# Side-chain swaps in a minibinder against an RloB domain-containing protein

The starting design is a 67-residue helical minibinder, modelled with its first helix lying against an RloB domain-containing protein from Burkholderiales. All structures and binding outcomes described here come from computation, and none has been measured.

Target sequence: MAKRAAPPAQHAVRRAALLVGEGFAEQAFLSHLKSLYVQRGTKYITIKTAKGKGGAYVLNFALNQSRYFAFDEVAAMLDTDAAWGDDQRALAAREKVLVFECQPCLEALLLAVAGERVPQGNSARIKRAFEQALGGEAHDPKLYLNKFPKQVLDDACKRLPVLAAVVKFLTD

Starting binder sequence: NLEYDPNKSPEEIEKEYEKKMDYLLSFRKLIRDAKEKSPELYQLAIKVVKKAAKQLGFSEDELFAIQ

Computed backbone of the complex, before any changes:
């Protein structure tokens, strides 16, 4: 078993980024992406969960975090199916918050990442289709280990701009 | 300087690093807010943060990195 020496203090200078998700599904997915793409000693990524319904709530949570912590970058991943529109997009742009929109919800993006059909309809229908196709719920961390290995995500980045943008945020 | 404990799990080491980074980012916020207000408040904020960080065991290099 190899024990790692601490990085010297002179290697602590690096960029700090906040990425806010809406709920436990975003927390699980974003944590999975962080574990796959963020190398130790590069960019410091803090993932926080707003635990509130609607895109405006997620955006306001991210802005409030900036009152107490000096992050170099701030982003939010949020569903577009509730409390999200042009006023919120304008506020995010004005406040320099990057927004990763999941249309209409995260499970639609995840189905597309997995190469599964995304059904027409509301978010409730899409979430049921997700559970049927993937055999689990989006908040379960084990689902990502089993169904979303790095190669699947790398391939999906080539065709899904929102996923590619999130990975770029984590790595740049 | 944080002192490494070779008996700590990788999870314990990561949690302590995250806690340290939260402190450093909050110190950075205080310093940057003071700098926007006046050079006098900036110098006061640096003194206050250096004292607090020393009591918490942060090195001068770590404090330099957050400014």
């Amino acid at each position: 078993m190899a024990k790692r020496a601490a990085p010297p203090a002179q290697h602590a200078v690096r960029r700090a980024a906040l990425l806010v998700g809406e709920g436990f599904a975003e927390q699980a997915f974003l944590s999975h992406l962080k574990s796959l793409y963020v190398q130790r000693g590069t960019k410091y990524i803090t993932i926080k969960t707003a635990k509130g319904k609607g895109g405006a709530y997620v955006l306001n949570f991210a802005l409030n975090q900036s009152r107490y912590f000096a992050f170099d970058e701030v982003a939010a991943m949020l569903d577009t199916d509730a409390a999200w529109g042009d006023d919120q997009r304008a506020l995010a742009a004005r406040e320099k918050v990057l927004v990763f929109e999941c249309q209409p919800c995260l499970e639609a993006l995840l189905l597309a990442v997995a190469g599964e059909r995304v059904p027409q309809g509301n978010s409730a229908r899409i979430k049921r289709a997700f559970e049927q196709a993937l055999g689990g719920e989006a908040h379960d961390p084990k689902l990502y280990l089993n169904k979303f290995p790095k190669q699947v995500l790398d391939d999906a980045c080539k065709r899904l701009p929102v996923l590619a943008a999130v990975v770029k945020f984590l790595t740049d | 300087n944080l002192e490494y404990d070779p008996n700590k799990s990788p999870e314990e080491i990561e949690k302590e690093y995250e806690k340290k980074m939260d402190y450093l980012l909050s110190f950075r916020k205080l310093i940057r807010d003071a700098k926007e207000k006046s050079p006098e408040l900036y110098q006061l904020a640096i003194k206050v943060v250096k004292k607090a960080a020393k009591q918490l065991g942060f090195s001068e290099d770590e404090l330099f990195a957050i400014q």

Along that helix, binder Tyr17 and Met21 rest against Tyr44, on a strand of the target. Binder Leu25 sits among target Ala16, Tyr44, Phe69 and Phe71, and forms a backbone-to-backbone hydrogen bond with target Ala70. Binder Asp22 and Ser26 also touch target Phe69. Farther along, binder Arg28 meets the target loop at Ala70 and Asp72, while binder Lys29 lies across target residues Arg67 through Ala70.

Each trial alters the parent sequence, meaning the best design so far, and is judged against it.

## Trial 1: Asn7 to Ser

Swapping binder Asn7 to Ser leaves the prediction essentially unchanged. The position lies in a loop where neither side chain keeps a contact with the target, which probably explains the indifference. The starting design remains the parent sequence.

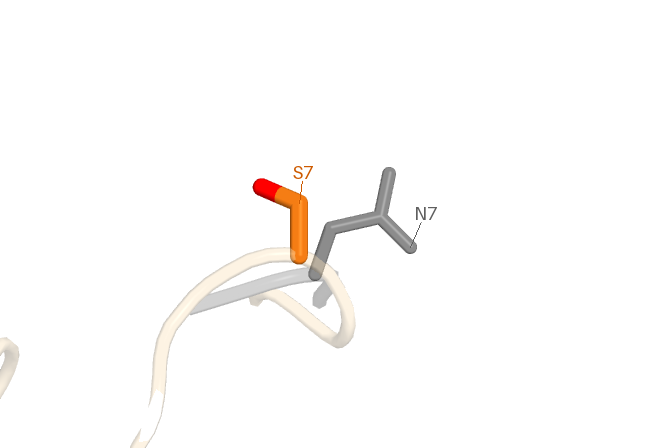
Asn7 to Ser, with the old binder laid onto the new pose, the old side chain gray and the new one orange; target residues, otherwise blue, are too distant to appear. The close-ups each come from a single predicted structure, whose polar contacts are dashed; only those that persist from model to model count as bonds in the text.

## Trial 2: Ala65 to Leu

Changing Ala65 to Leu, in the binder's third helix, gives a large predicted gain. Alanine only grazes target Val13, whereas leucine settles against both Val13 and Arg14, and the binder shifts its pose. The larger nonpolar side chain probably buries surface that a methyl group cannot reach, giving the binder a foothold outside its first helix. Leu65 is carried forward.

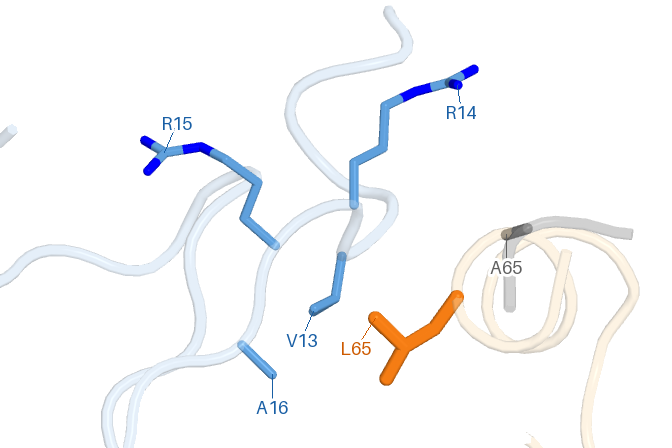
Ala65 to Leu, beside target Val13, Arg14, Arg15 and Ala16.

## Trial 3: Tyr17 to Arg

With the first-helix swap Tyr17 to Arg, the binder comes out far behind in the prediction. Tyrosine lies against target Tyr44, but arginine hardly reaches it. The pose moves, and binder Leu65 loses its contact with target Arg14. A flexible, charged side chain seems a poor substitute for a flat aromatic ring here, and Tyr17 stays.

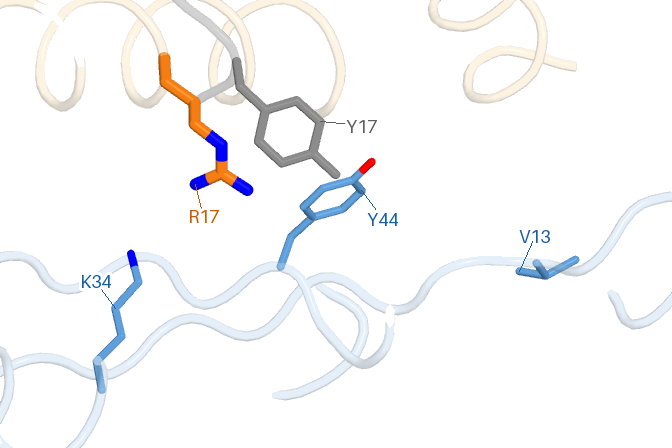
Tyr17 to Arg, with target Val13, Lys34 and Tyr44.

## Trial 4: Leu25 to Arg

The swap of binder Leu25 to Arg is computed to be strongly unfavorable. In the parent sequence, leucine nestles among target Ala16, Phe69 and Phe71, with its backbone bonded to target Ala70. The arginine variant cannot be placed reliably on the target, so its contacts are unknown. A likely cause is the cost of forcing a long, charged group into a nonpolar site. Leu25 is retained.

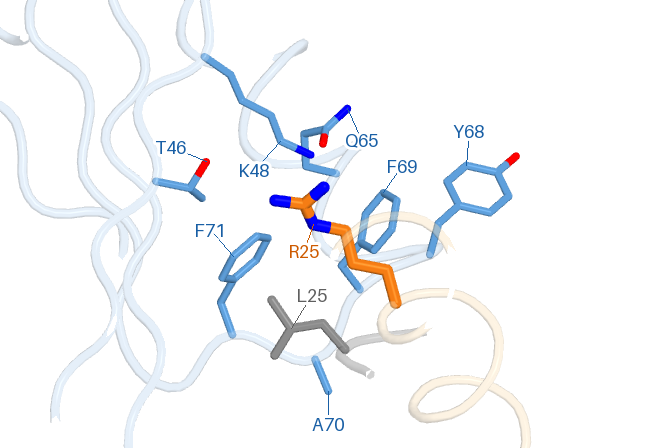
Leu25 to Arg, overlaid on the parent pose, with target residues including Phe69, Ala70 and Phe71.

## Trial 5: Glu18 to Trp

Changing binder Glu18 to Trp produces a large predicted loss. This first-helix glutamate only brushes target Lys34 and Tyr44, yet with tryptophan no dependable pose emerges. The bulky ring may crowd the interface, or the negative charge may be missed near the lysine. A lightly engaged position evidently need not accept a bigger residue. The swap is dropped.

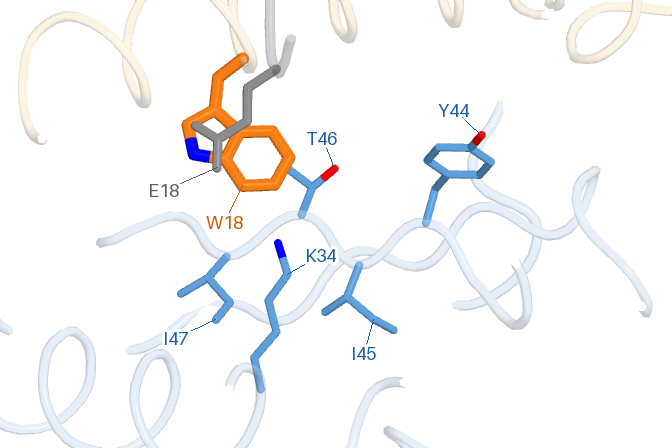
Glu18 to Trp, near target Lys34, Tyr44, Ile45, Thr46 and Ile47.

## Trial 6: Arg28 to Lys

Binder Arg28 to Lys comes out well behind in the prediction. Arginine leans on target Ala70, donates a hydrogen bond to its backbone and forms a salt bridge with target Asp72. Lysine still touches Ala70 but makes neither polar interaction, and binder Leu65 slips off target Arg14.

Positive charge alone thus appears insufficient. Arginine's broad guanidinium group can engage separate partners at once, which is harder for lysine's compact amino group. The parent sequence keeps Arg28.

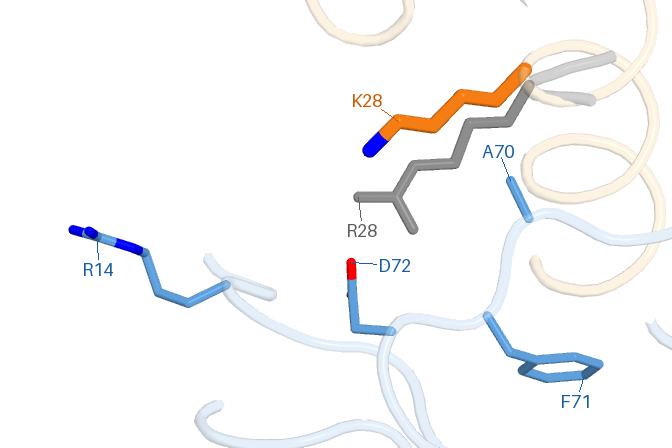
Arg28 to Lys, with target Arg14, Ala70, Phe71 and Asp72.

## Trial 7: Met21 to Ala and Leu65 to Asn

Together, the binder swaps Met21 to Ala and Leu65 to Asn bring a large predicted loss. In the parent sequence, methionine touches target Tyr44 and leucine covers target Val13 and Arg14; the variant's placement is uncertain. Both swaps remove nonpolar surface, one by shortening a side chain and the other by introducing an amide. Either or both could be responsible, and neither is kept.

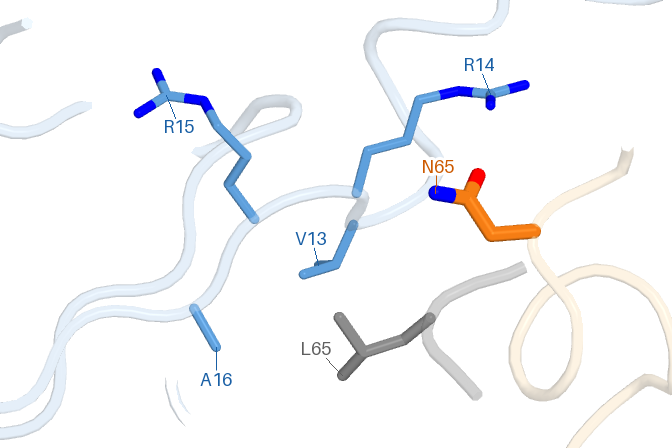
Leu65 to Asn, overlaid on the parent pose beside target Val13 through Ala16.

## Trial 8: Glu18 to Asp and Arg28 to Asp

Pairing Glu18 to Asp with Arg28 to Asp in the binder is computed to be highly unfavorable. No trustworthy pose results. The first swap shortens a side chain that skims target Lys34 and Tyr44. The second removes the arginine that bonds to target Ala70 and Asp72, and would bring like charges together. Given trial 6, the change at binder position 28 is the likelier cause, although this pair cannot separate the effects. The parent sequence stands.

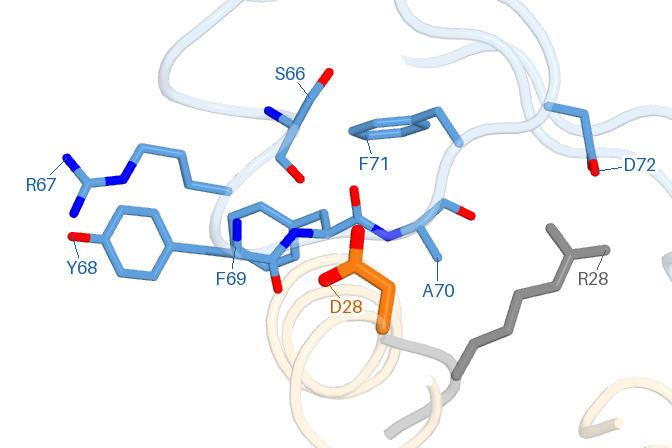
Arg28 to Asp, overlaid on the parent pose along target Ser66 through Asp72.

## Trial 9: Met21 to Ile and Asp61 to Glu

A binder carrying Met21 to Ile and Asp61 to Glu falls far behind in the prediction. Isoleucine keeps methionine's contact with target Tyr44 and adds target Ala9 and Ala12. Binder position 61, in the third helix, has no lasting target contact in either form.

The pose shifts, however: binder Arg28 loses its hydrogen bond to target Ala70, and binder Leu65 leaves target Arg14. Isoleucine's branched shape may reseat the helix, though that swap is not tested alone. New local contacts can come at a price elsewhere, and both swaps are discarded.

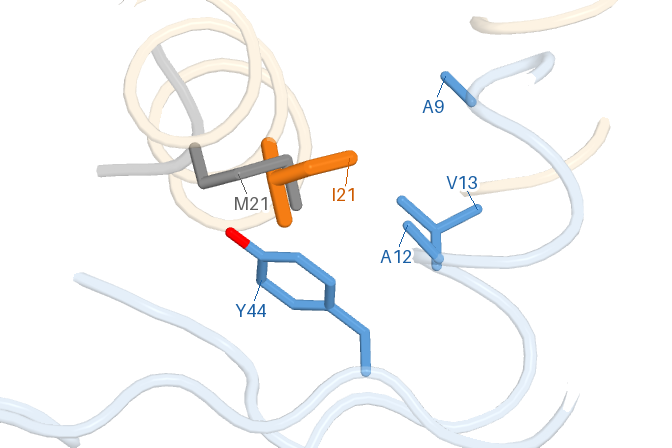
Met21 to Ile, with target Ala9, Ala12, Val13 and Tyr44.

## Trial 10: Arg28 to Lys and Lys29 to Met

Combining binder Arg28 to Lys with Lys29 to Met leads to a large predicted loss. The original residues together span the target from Arg67 to Asp72, while the variant has no well-defined placement. Lysine at binder position 28 is already costly alone, so it may account for the result. Methionine does not rescue it, but its own effect is unknown. Neither swap is adopted.

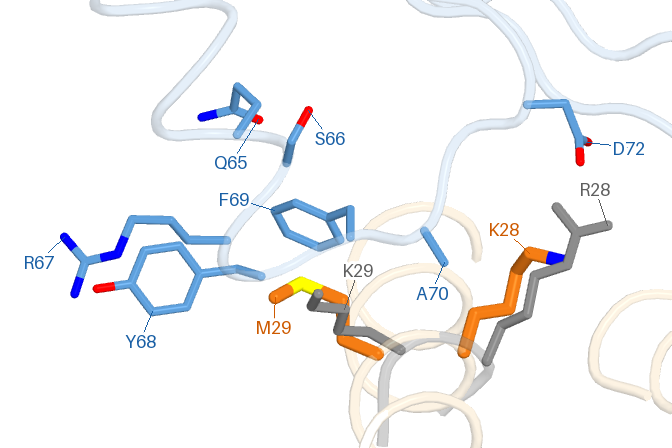
Arg28 to Lys and Lys29 to Met, overlaid on the parent pose near target Gln65 through Ala70 and Asp72.

## Trial 11: Glu18 to Asp and Ile66 to Leu

A binder carrying Glu18 to Asp and Ile66 to Leu comes out ahead in the prediction. Where glutamate only skims target Lys34 and Tyr44, aspartate forms a hydrogen bond with Tyr44. Binder position 66, in the third helix, makes no persistent target contact before or after.

The shorter side chain may hold its carboxylate in a better place, but without either swap tested alone, the credit cannot be assigned. The result also supports the suspicion that Arg28 to Asp drives the loss in trial 8. Both Asp18 and Leu66 join the parent sequence.

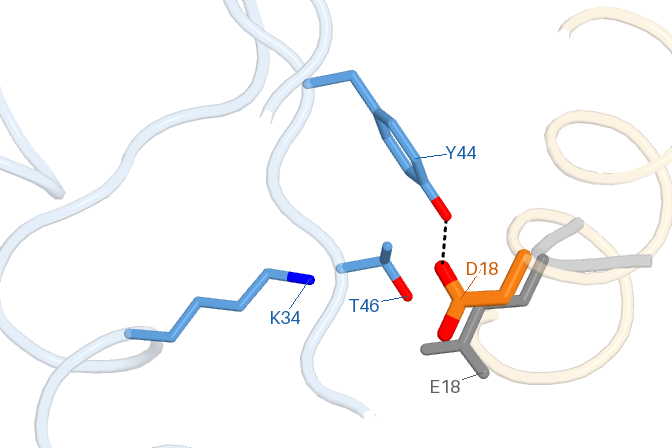
Glu18 to Asp, with target Lys34, Tyr44 and Thr46.

## Trial 12: Asp22 to Glu

Lengthening binder Asp22 to Glu is computed to be roughly neutral. In the current parent sequence, aspartate forms a salt bridge with target Lys48 and touches target Phe69. Glutamate does both as well, suggesting that this site accepts an acid of either length. Asp22 stays.

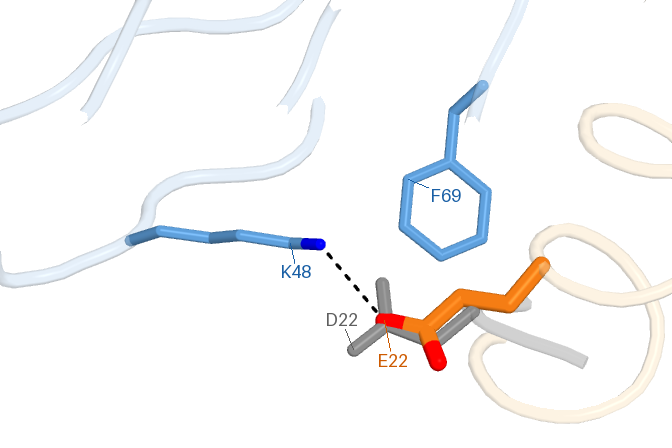
Asp22 to Glu, beside target Lys48 and Phe69.

## Trial 13: Leu65 to Val

Binder Leu65 to Val comes out about level in the prediction. Valine holds the contact with target Val13 but not with Arg14, whose backbone now gains a hydrogen bond from binder Arg28. That bond may compensate, or covering Val13 may be the main job of this position. The parent sequence retains leucine.

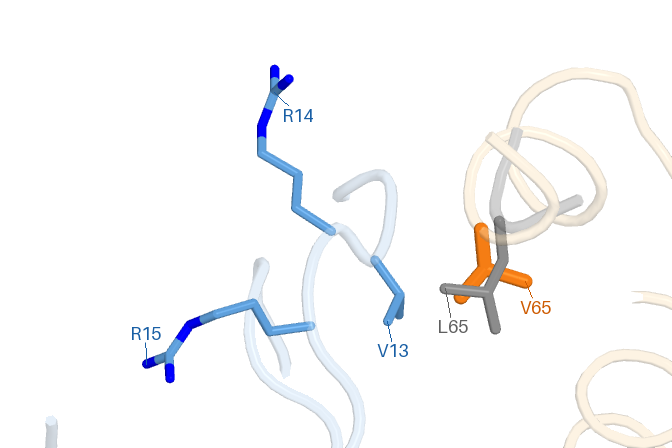
Leu65 to Val, with target Val13, Arg14 and Arg15.

## Trial 14: Ser26 to Ala

Changing binder Ser26 to Ala makes no appreciable predicted difference. Both small side chains fit against target Phe69 from the first helix, so the serine hydroxyl appears to contribute little. The parent sequence is unchanged.

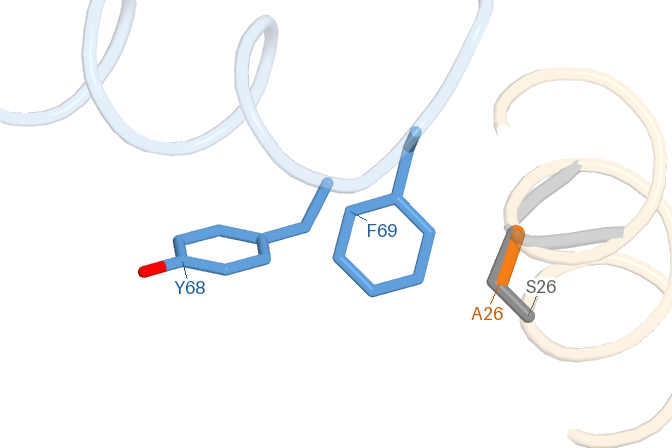
Ser26 to Ala, next to target Tyr68 and Phe69.

## Trial 15: Asp22 to Leu and Leu65 to Gly

The binder swaps Asp22 to Leu and Leu65 to Gly yield a large predicted loss. The new leucine still touches target Phe69 but cannot form the salt bridge with target Lys48. Glycine, lacking a side chain, gives up target Val13 and Arg14 and may also loosen the third helix.

As the pose shifts, binder Phe64 loses target Arg14, while binder Arg32 gains a contact with target Ala70. Separate parts of the interface change at once, so the blame cannot be divided. Both swaps are set aside.

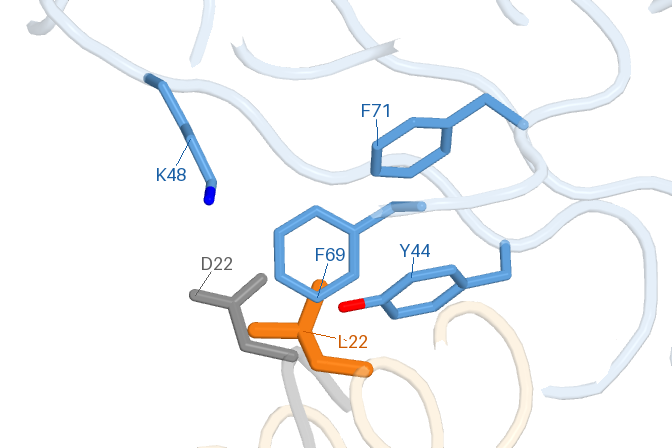
Asp22 to Leu, with target Tyr44, Lys48, Phe69 and Phe71.

## Trial 16: Ser26 to Asp and Leu65 to Arg

Introducing Ser26 to Asp and Leu65 to Arg into the binder is computed to be very unfavorable. The variant's pose is too uncertain to interpret. Judging from the old contacts, aspartate would put a charge against target Phe69, and arginine would replace a nonpolar contact with target Val13 while approaching the positive target Arg14. Either mismatch could explain the result, and neither swap is kept.

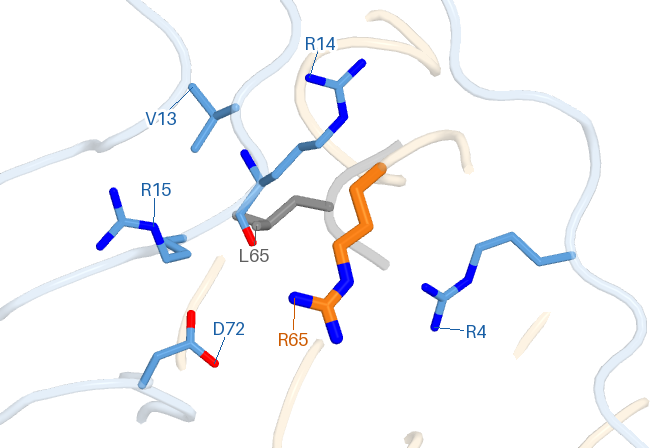
Leu65 to Arg, overlaid on the parent pose with target Arg4, Val13, Arg14, Arg15 and Asp72.

## The resulting design

The best design is the one from trial 11, carrying Glu18 to Asp, Ala65 to Leu and Ile66 to Leu. It comes out far ahead of the starting design in the prediction, and its interface is modelled with confidence.

Final binder sequence: NLEYDPNKSPEEIEKEYDKKMDYLLSFRKLIRDAKEKSPELYQLAIKVVKKAAKQLGFSEDELFLLQ

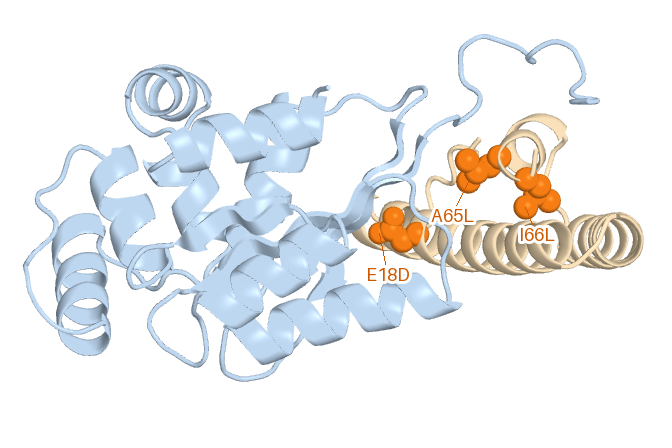
The final complex, with the target pale blue, the binder pale orange and the side chains that differ from the start as orange spheres.

## What this target wants from a binder

The predictions favor a helix with a nonpolar face against target Tyr44, Phe69 and Phe71. Binder Leu25 sits at its center, with aromatic Tyr17 and flexible Met21 against target Tyr44. They also favor a second nonpolar contact at binder position 65, where leucine or valine covers target Val13.

Around this core, the favored polar contacts are specific. Binder position 28 calls for arginine, bridging the target's Ala70 backbone and Asp72. Either acid suits binder position 22, opposite target Lys48, and serine or alanine suits position 26. Binder Asp18 bonds to target Tyr44, though its predicted benefit is seen only alongside Leu66. The final model also pairs binder Glu14 with target Lys34 and Arg40, binder Arg32 with target Asp72, and binder Phe64 with target Ala12 and Arg14, but no swap tests these positions.

The predictions argue against arginine at binder positions 17 and 25, tryptophan at 18, and even the conservative lysine at 28. Paired swaps suggest, less firmly, avoiding alanine or isoleucine at 21, loss of the acid at 22, an acid at 26, and glycine or polar residues at 65.